# Design review: a minibinder against a Neisseria lysozyme inhibitor

The target is a lysozyme inhibitor from Neisseria.

Target sequence: MRKSKVITIAATFWVLVTGFASAKEIYPFDLVKKQPYKAIWGQEVWREVRDKNDDWLKGAGGVATPLEPVIIGSQKYQRATVCEPHNCSDNIIYFLINSRKLVGIQFKHNDNGYLNVIRYGSRSRIEENYLINWYKRDQQKLEAMLEKP

Starting minibinder: MKREKKTVEITRKDGIIIVLFMTVDTSDSGRQTVASLRVNTISPDGKVKPADPDFTKQLLKFLRENQTILIAVLNR

A model of the two together, with the target as the first chain:
């Protein structure tokens, strides 16, 4: 005579250790308030801004995604985007930042619809290709998704 | 946690307008996610139709999985 035991208890009650308190997402504007990131963003992005309408780039102050760690080649970065408020589909910077450098590419459609590509920070083929491919994939994904109805 | 209703229109290259009726949750940290989604399409001649339910489900999953795209959609 065999019964399913309720051994399942499994209980697990895995202890909710409050030291696991939710990892707080960190945004570009939080990061660049502190050195060395303040200096990196100020010198590599803000100082290089030439369009008066791109003042939202000051202090990474536009609409941002949270920072996400990524490894490119052998280097560790945080990746994120910041975009112009109310114009995020047409004016956005994709970037990689760590304690030593930034690689950033701003993708900006002008009034005639042409894409202007503005580079910031270190010149790095691998990191720049990563950012370009990330941007292209985001554009392709949305368009492909919307073609389905 | 804050919950808001958002309506967004996206025009396809062929002139069809995709209308998203979203409920968006914003956490205390500022992260946004889509809690619910309804979708209509508007053809170039103005006819309004609800989108296919399977498309709506796939689009909801897509927006939940693609934060940069969600932000661009919400802040057009």
């Amino acid at each position: 005579m065999r019964k399913s035991k309720v051994i399942t208890i499994a209980a697990t009650f895995w202890v909710l250790v409050t030291g696991f308190a939710s990892a707080k997402e960190i945004y570009p504007f939080d990061l660049v308030k502190k050195q060395p990131y303040k200096a990196i963003w100020g010198q590599e992005v803000w100082r290089e801004v030439r369009d008066k309408n791109d003042d939202w780039l000051k202090g990474a102050g536009g609409v941002a995604t949270p920072l996400e760690p990524v490894i490119i080649g052998s280097q560790k970065y945080q990746r994120a985007t910041v975009c112009e408020p109310h114009n995020c589909s047409d004016n956005i910077i994709y970037f990689l930042i760590n304690s030593r450098k930034l690689v950033g590419i701003q993708f900006k459609h002008n009034d005639n619809g042409y894409l202007n590509v503005i580079r910031y920070g270190s010149r790095s083929r691998i990191e720049e290709n990563y950012l370009i491919n990330w941007y292209k994939r985001d554009q392709q994904k949305l368009e492909a998704m919307l073609e389905k109805p | 946690m804050k919950r808001e209703k958002k309506t967004v229109e996206i025009t396809r290259k062929d002139g069809i307008i995709i209308v998203l009726f979203m409920t968006v949750d914003t956490s205390d940290s500022g992260r946004q996610t889509v809690a619910s989604l309804r979708v209509n399409t508007i053809s170039p001649d103005g006819k309004v139709k609800p989108a296919d339910p399977d498309f709506t489900k796939q689009l909801l999953k897509f927006l939940r999985e693609n934060q940069t795209i969600l932000i661009a959609v919400l802040n057009r």

All structures and binding changes here come from a model's prediction of each variant's interface; none is measured.

## 1. R31→H and N75→L

Binder R31 forms a salt bridge with target E25 and a backbone hydrogen bond to Y27. Binder N75, in helix 2, rests against target V63 and C88 and pairs its backbone with N87 and C88.

With both swaps, the design ranks far lower than the start, which remains the current lead. The model cannot place this binder confidently, so there are no reliable contacts to show which swap is responsible.

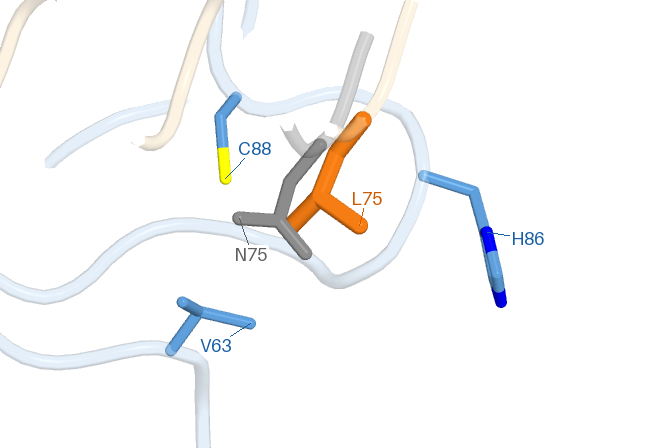
N75→L near target V63, H86 and C88, with the old side chain gray, the new one orange and target residues blue. In every panel, a dashed line is a polar contact in that particular model; the discussion ignores those that don't recur across predictions.

## 2. S29→Y and F62→V

Binder loop residue S29 only grazes target E25 and Y27, while F62, in the binder's helix 1, covers target K141, L142 and M145.

The pair is predicted to be neutral and is not kept. Y29 stays peripheral, and V62 retains K141 and M145 but loses L142. Binder K13 also loses its salt bridge to target E143, though new contacts elsewhere, with target E147 and P149, may compensate.

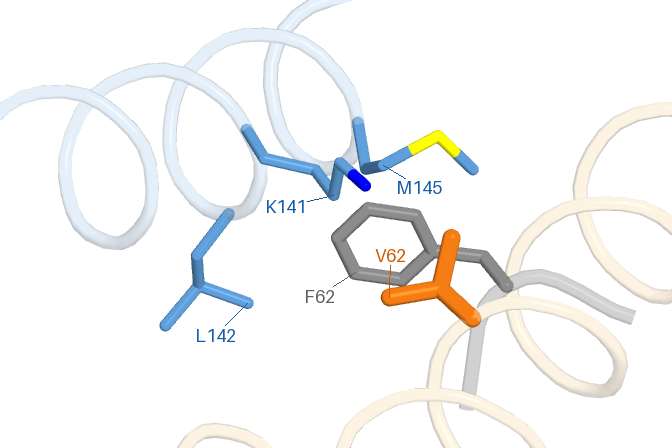
F62→V beside target K141, L142 and M145.

## 3. T68→W

T68, in the binder's helix 2, sits against the target strand residues T81 and Y94.

Tryptophan here makes a far poorer predicted binder, and threonine stays. No dependable bound arrangement emerges. The likeliest explanation is that the large indole ring does not fit where the helix approaches the target's strands.

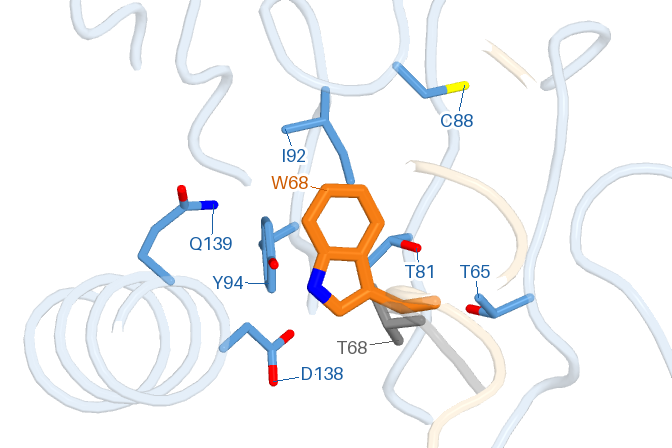
T68→W among target residues including T81, I92, Y94 and D138.

## 4. F55→W and I71→V

Binder F55, in helix 1, lies against target M145, L146, K148 and P149. Binder I71, in helix 2, touches target V63.

This design ranks higher and becomes the current lead. W55 keeps the phenylalanine's contacts and adds a hydrogen bond to the backbone of M145, while V71 still reaches V63. Tryptophan's ring NH offers a donor that phenylalanine lacks, a plausible source of the gain, although the two swaps are not separated.

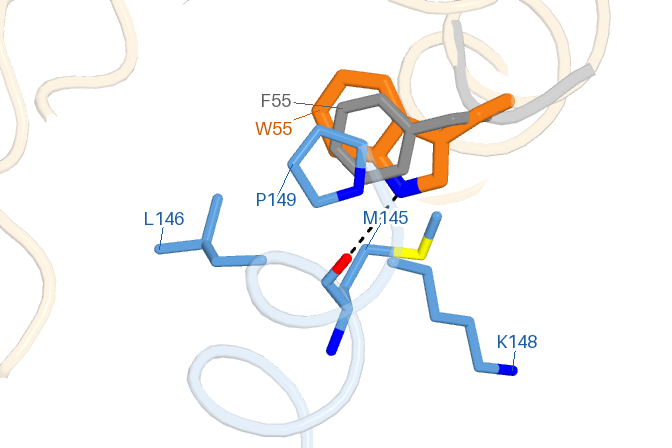
F55→W beside target M145, L146, K148 and P149.

## 5. N75→H

Binder N75 contacts target V63 and C88, and its main chain hydrogen-bonds to those of N87 and C88.

The swap is predicted to be beneficial and is carried forward. H75 has the same partners and backbone bonds, so the contacts alone do not explain the gain. Its flat, polar ring may simply fit this surface more closely.

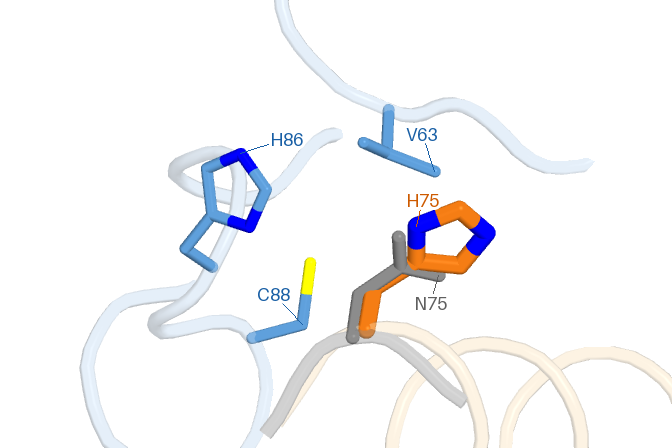
N75→H near target V63, H86 and C88.

## 6. L59→V and V73→S

On the binder, L59 in helix 1 touches target M145, and V73 in helix 2 touches target L142.

The design ranks far lower, leaving the current lead in place. V59 still meets M145, but S73 has no stable target contact. Packing also disappears between binder W55 and target M145, and between binder I69 and target K141. Shrinking both hydrophobic residues may undermine the helices that present their neighbors to the target.

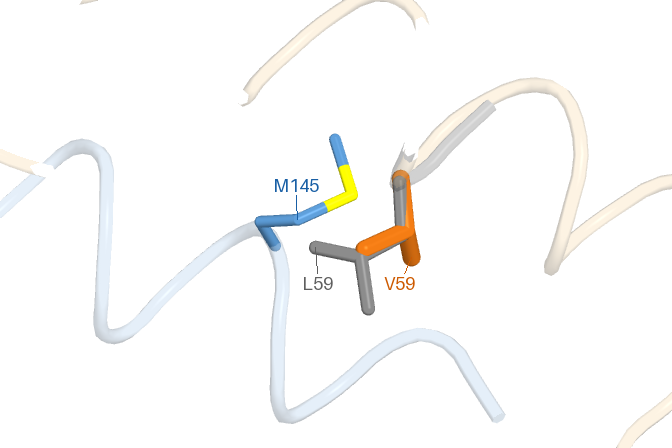
L59→V next to target M145.

## 7. W55→E

Binder W55 hydrogen-bonds to the backbone of target M145 and spreads across M145, L146, K148 and P149.

Glutamate is predicted to be strongly deleterious and is dropped. E55 touches only K148, and a new hydrogen bond from binder Q58 to that lysine does not make up the loss. This largely nonpolar patch appears to need a broad ring more than a charge complementary to K148.

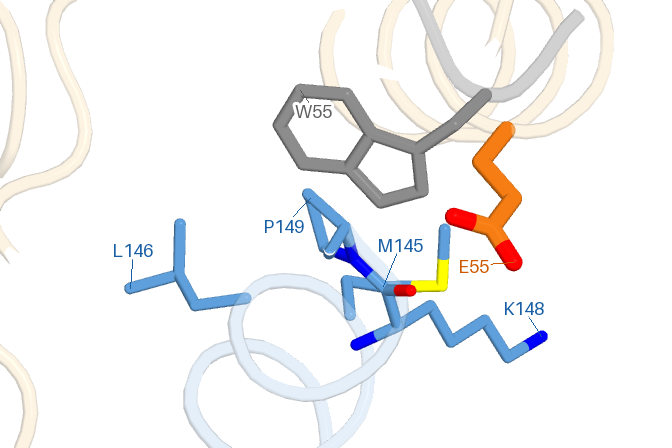
W55→E beside target M145, L146, K148 and P149.

## 8. I18→F and F62→L

Binder I18, on strand 2, touches target L146, while binder F62 lies over target K141, L142 and M145.

The result is a better predicted binder and takes over as the current lead. F18 extends to target P149, and L62 gives up L142. Binder Q58 gains contact with target M145, binder Q67 meets target P66, and binder N66 hydrogen-bonds to target D138, although some packing near the target's C-terminus is lost. The binder may settle more favorably overall, but neither swap can be credited alone.

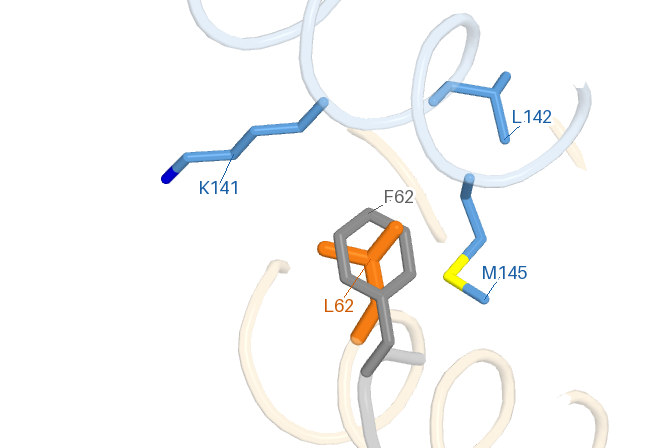
F62→L beside target K141, L142 and M145.

## 9. R31→A

R31, on the binder's strand 3, lies against target E25 in a salt bridge and bonds through its backbone to target Y27.

The alanine design ranks about level with the current lead, which keeps arginine. A31 loses E25 but preserves the backbone bond. The salt bridge therefore seems to contribute little, as is common for charge pairs that compete with water.

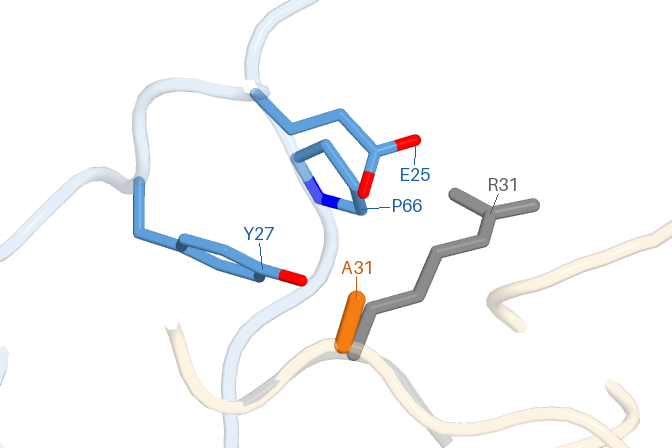
R31→A near target E25, Y27 and P66.

## 10. L62→D and I69→N

Binder L62 contacts target K141 and M145. Binder I69, in helix 2, contacts D138 and K141 on the same target helix.

Together the swaps give a far poorer predicted binder and are discarded. The model finds no convincing placement for it. Burying a charge or an amide in place of hydrocarbon probably costs too much hydration, though either swap could dominate.

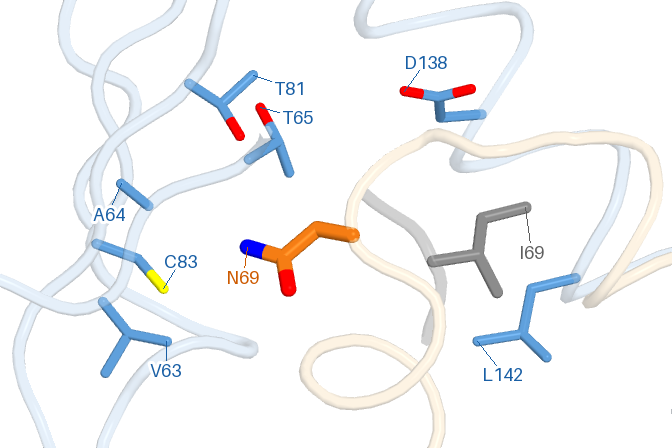
I69→N, with the variant laid onto the earlier design's pose, near target residues including T65, D138 and L142.

## 11. R12→K and W55→F

Binder R12, on strand 1, touches target L146 and hydrogen-bonds to its backbone. Binder W55 covers target M145, L146 and P149 and bonds to the M145 backbone.

This design ranks lower and is not adopted. K12 reproduces the arginine's contacts, whereas F55 keeps only the packing against M145. That points to the smaller ring and missing hydrogen bond as the likelier cause.

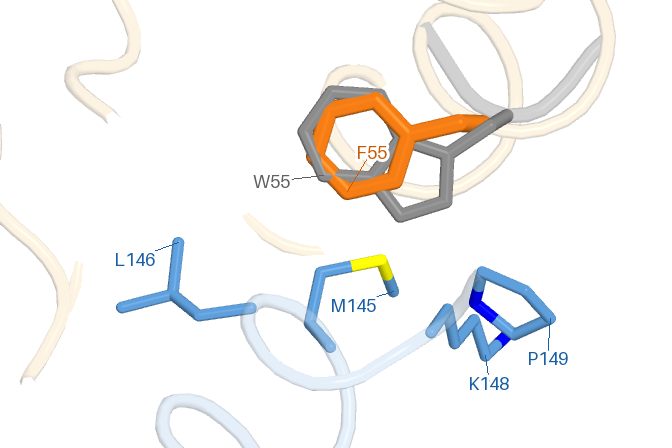
W55→F beside target M145, L146, K148 and P149.

## 12. R31→H and V71→N

Binder R31 pairs with target E25 and bonds through its backbone to Y27. Binder V71 rests on target V63 and C88.

The combination is predicted to be neutral, so the current lead stands. H31 trades the salt bridge for another hydrogen bond to Y27. N71 keeps V63 and bonds to the backbone of target A64, which may offset its lost contact with C88. Tolerance of H31 here suggests that N75→L is the damaging swap in design 1.

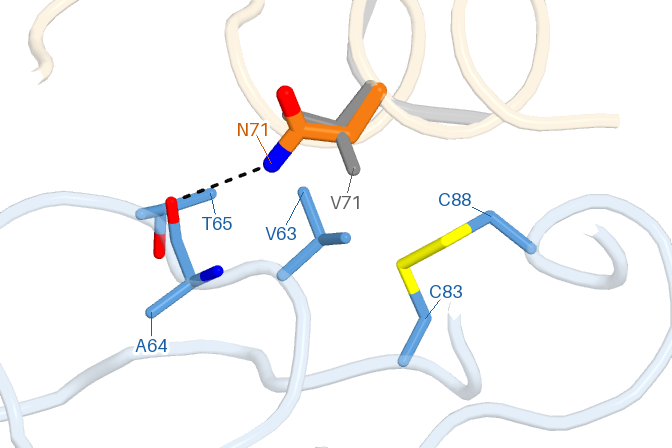
V71→N near target V63, A64 and C88.

## 13. R31→D and T68→I

Binder R31 offers a positive charge to target E25, and binder T68 nestles against target T81 and Y94.

The design ranks far lower and is set aside. D31 hydrogen-bonds to target Y27 but puts a negative charge close to E25. I68 additionally reaches target T65, W134 and D138, so a wider set of contacts is no guarantee of improvement. Charge repulsion, crowding around position 68, or both could be responsible.

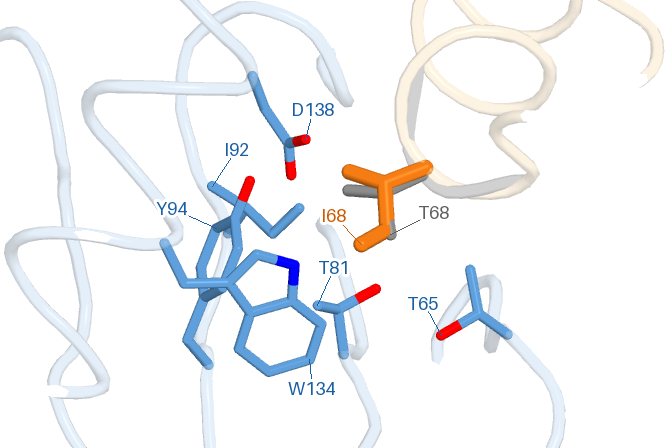
T68→I among target T65, T81, Y94, W134 and D138.

## 14. W55→F and I69→V

Binder W55 spans target M145, L146 and P149 and bonds to the M145 backbone. Binder I69 leans on target D138 and K141.

These conservative swaps are predicted to be strongly deleterious, and neither is kept. F55 loses the hydrogen bond and P149, which binder F18 also releases. V69 exchanges K141 for target L142. The fall is larger than in design 11, hinting that shortening I69 carries a cost of its own.

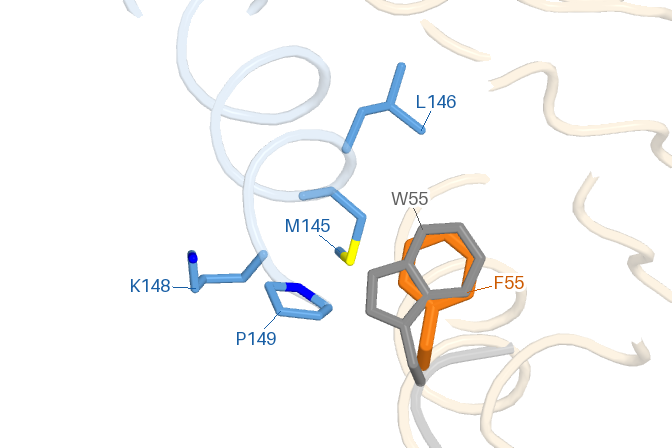
W55→F with target M145, L146, K148 and P149.

## 15. L62→F and A72→T

Binder L62 meets target K141 and M145, while A72, in the binder's helix 2, only brushes target C88 and S89.

The design is a comparable predicted binder and does not replace the current lead. F62 regains target L142 and T72 settles against C88, but the contacts that binder Q58, N66 and Q67 gain in design 8 disappear. These changes may cancel. The result also hints that F18 matters more than L62 in that earlier gain.

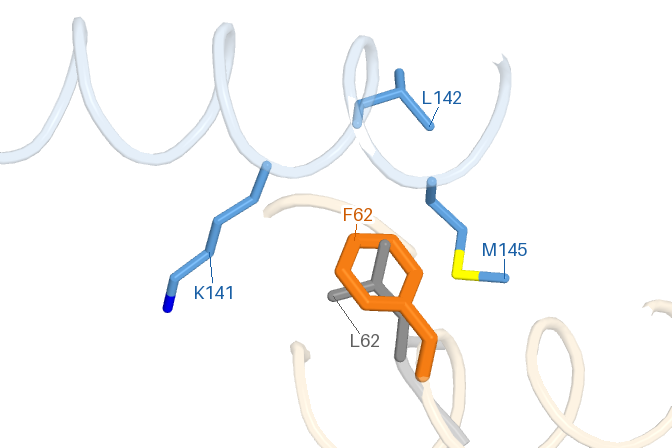
L62→F beside target K141, L142 and M145.

## 16. W55→F and T68→D

Binder W55 engages target M145, L146 and P149, and binder T68 contacts target T81 and Y94.

The pair ranks far below the current lead and is dropped. F55 again lacks the backbone hydrogen bond. D68 leaves the threonine's partners and bonds to target W134, but sits close to the like-charged target D138. Repulsion there probably adds to the cost of losing tryptophan.

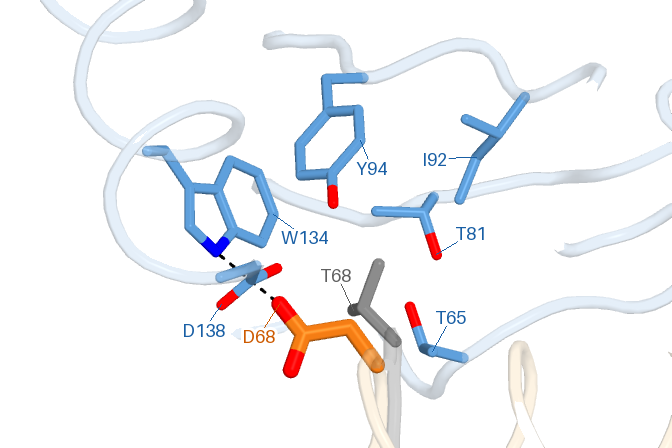
T68→D among target T81, Y94, W134 and D138.

## 17. A72→M

Binder A72 makes only glancing contact with target C88 and S89.

Methionine is predicted to be neutral, and alanine stays. M72 lies against both loop residues, while binder V71 shifts from target C88 to T65. The site seems to have room for a longer side chain without rewarding it.

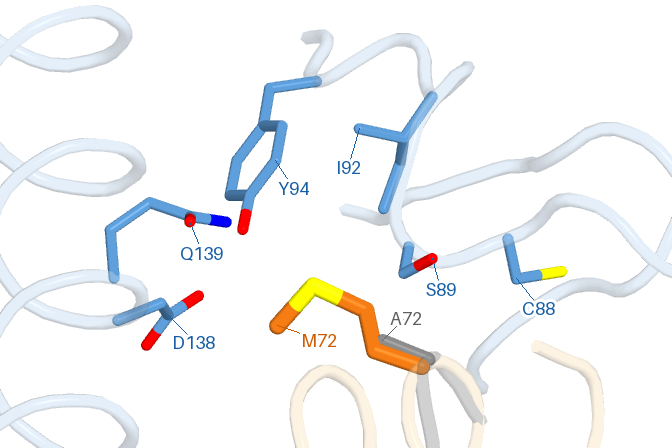
A72→M near target residues including C88, S89 and I92.

## 18. F18→I and H75→R

Binder F18 touches target L146 and P149. Binder H75 contacts target V63 and C88 and pairs its backbone with N87 and C88.

This is a far poorer predicted binder, so both rings are retained. I18 still reaches L146 and P149, but R75 loses V63 and the backbone pairing, keeping only its packing against C88. The long, charged arginine may displace the helix end, although a cost from F18→I cannot be excluded.

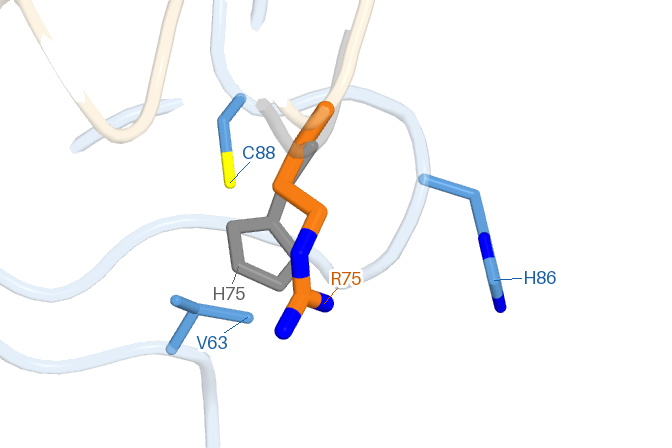
H75→R near target V63, H86 and C88.

## 19. L59→S and R76→S

Binder L59 rests on target M145. R76, the binder's terminal residue, skims the target loop from H86 to S89.

The design ranks far lower and is not kept. Both serines retain their predecessors' contacts, and the only loss is between binder Q58 and target M145, so the contacts explain little. Design 6 also shrinks L59 and falls sharply, suggesting that leucine supports local packing, but neither design isolates it.

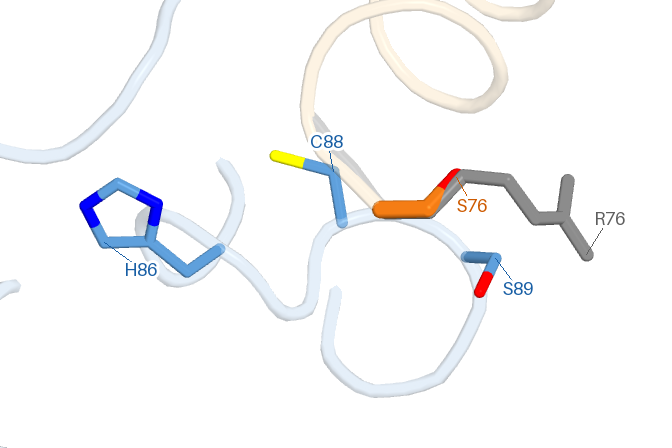
R76→S near target H86, C88 and S89.

## What the predictions favor

The best design overall is design 8, a far better predicted binder than the start, with a confidently modelled interface. It carries I18→F, F55→W, F62→L, I71→V and N75→H.

Final sequence: MKREKKTVEITRKDGIIFVLFMTVDTSDSGRQTVASLRVNTISPDGKVKPADPDWTKQLLKLLRENQTILVAVLHR

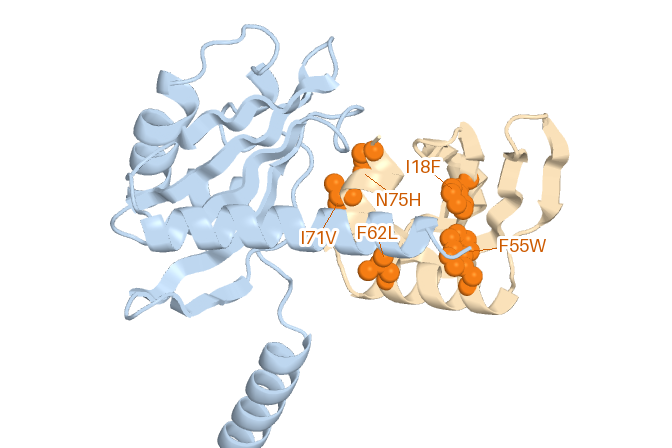
The final complex, with the target pale blue, the binder pale orange and side chains that differ from the start as orange spheres.

The predictions favor broad hydrophobic cover over target M145, L146 and P149. Tryptophan at binder position 55 supplies both surface and a hydrogen bond to the target backbone, and every design that removes it ranks lower. Around it, paired swaps support phenylalanine at 18, leucine at 59, leucine or phenylalanine at 62, and isoleucine at 69.

Along the binder's helix 2, fit appears to matter more than bulk. Position 68 does best with a small, uncharged threonine against target T81 and Y94. Position 75 does best with histidine against target V63 and C88, with its backbone paired to N87 and C88. Binder positions 31, 71 and 72 are more permissive, and the salt bridge to target E25 appears dispensable.

The clearest swaps to avoid on the binder are W55→E and T68→W, each strongly deleterious in prediction on its own. Evidence from pairs also argues against aspartate at 31, 62 or 68, isoleucine at 68, leucine or arginine at 75, and smaller or polar residues at 59 and 69.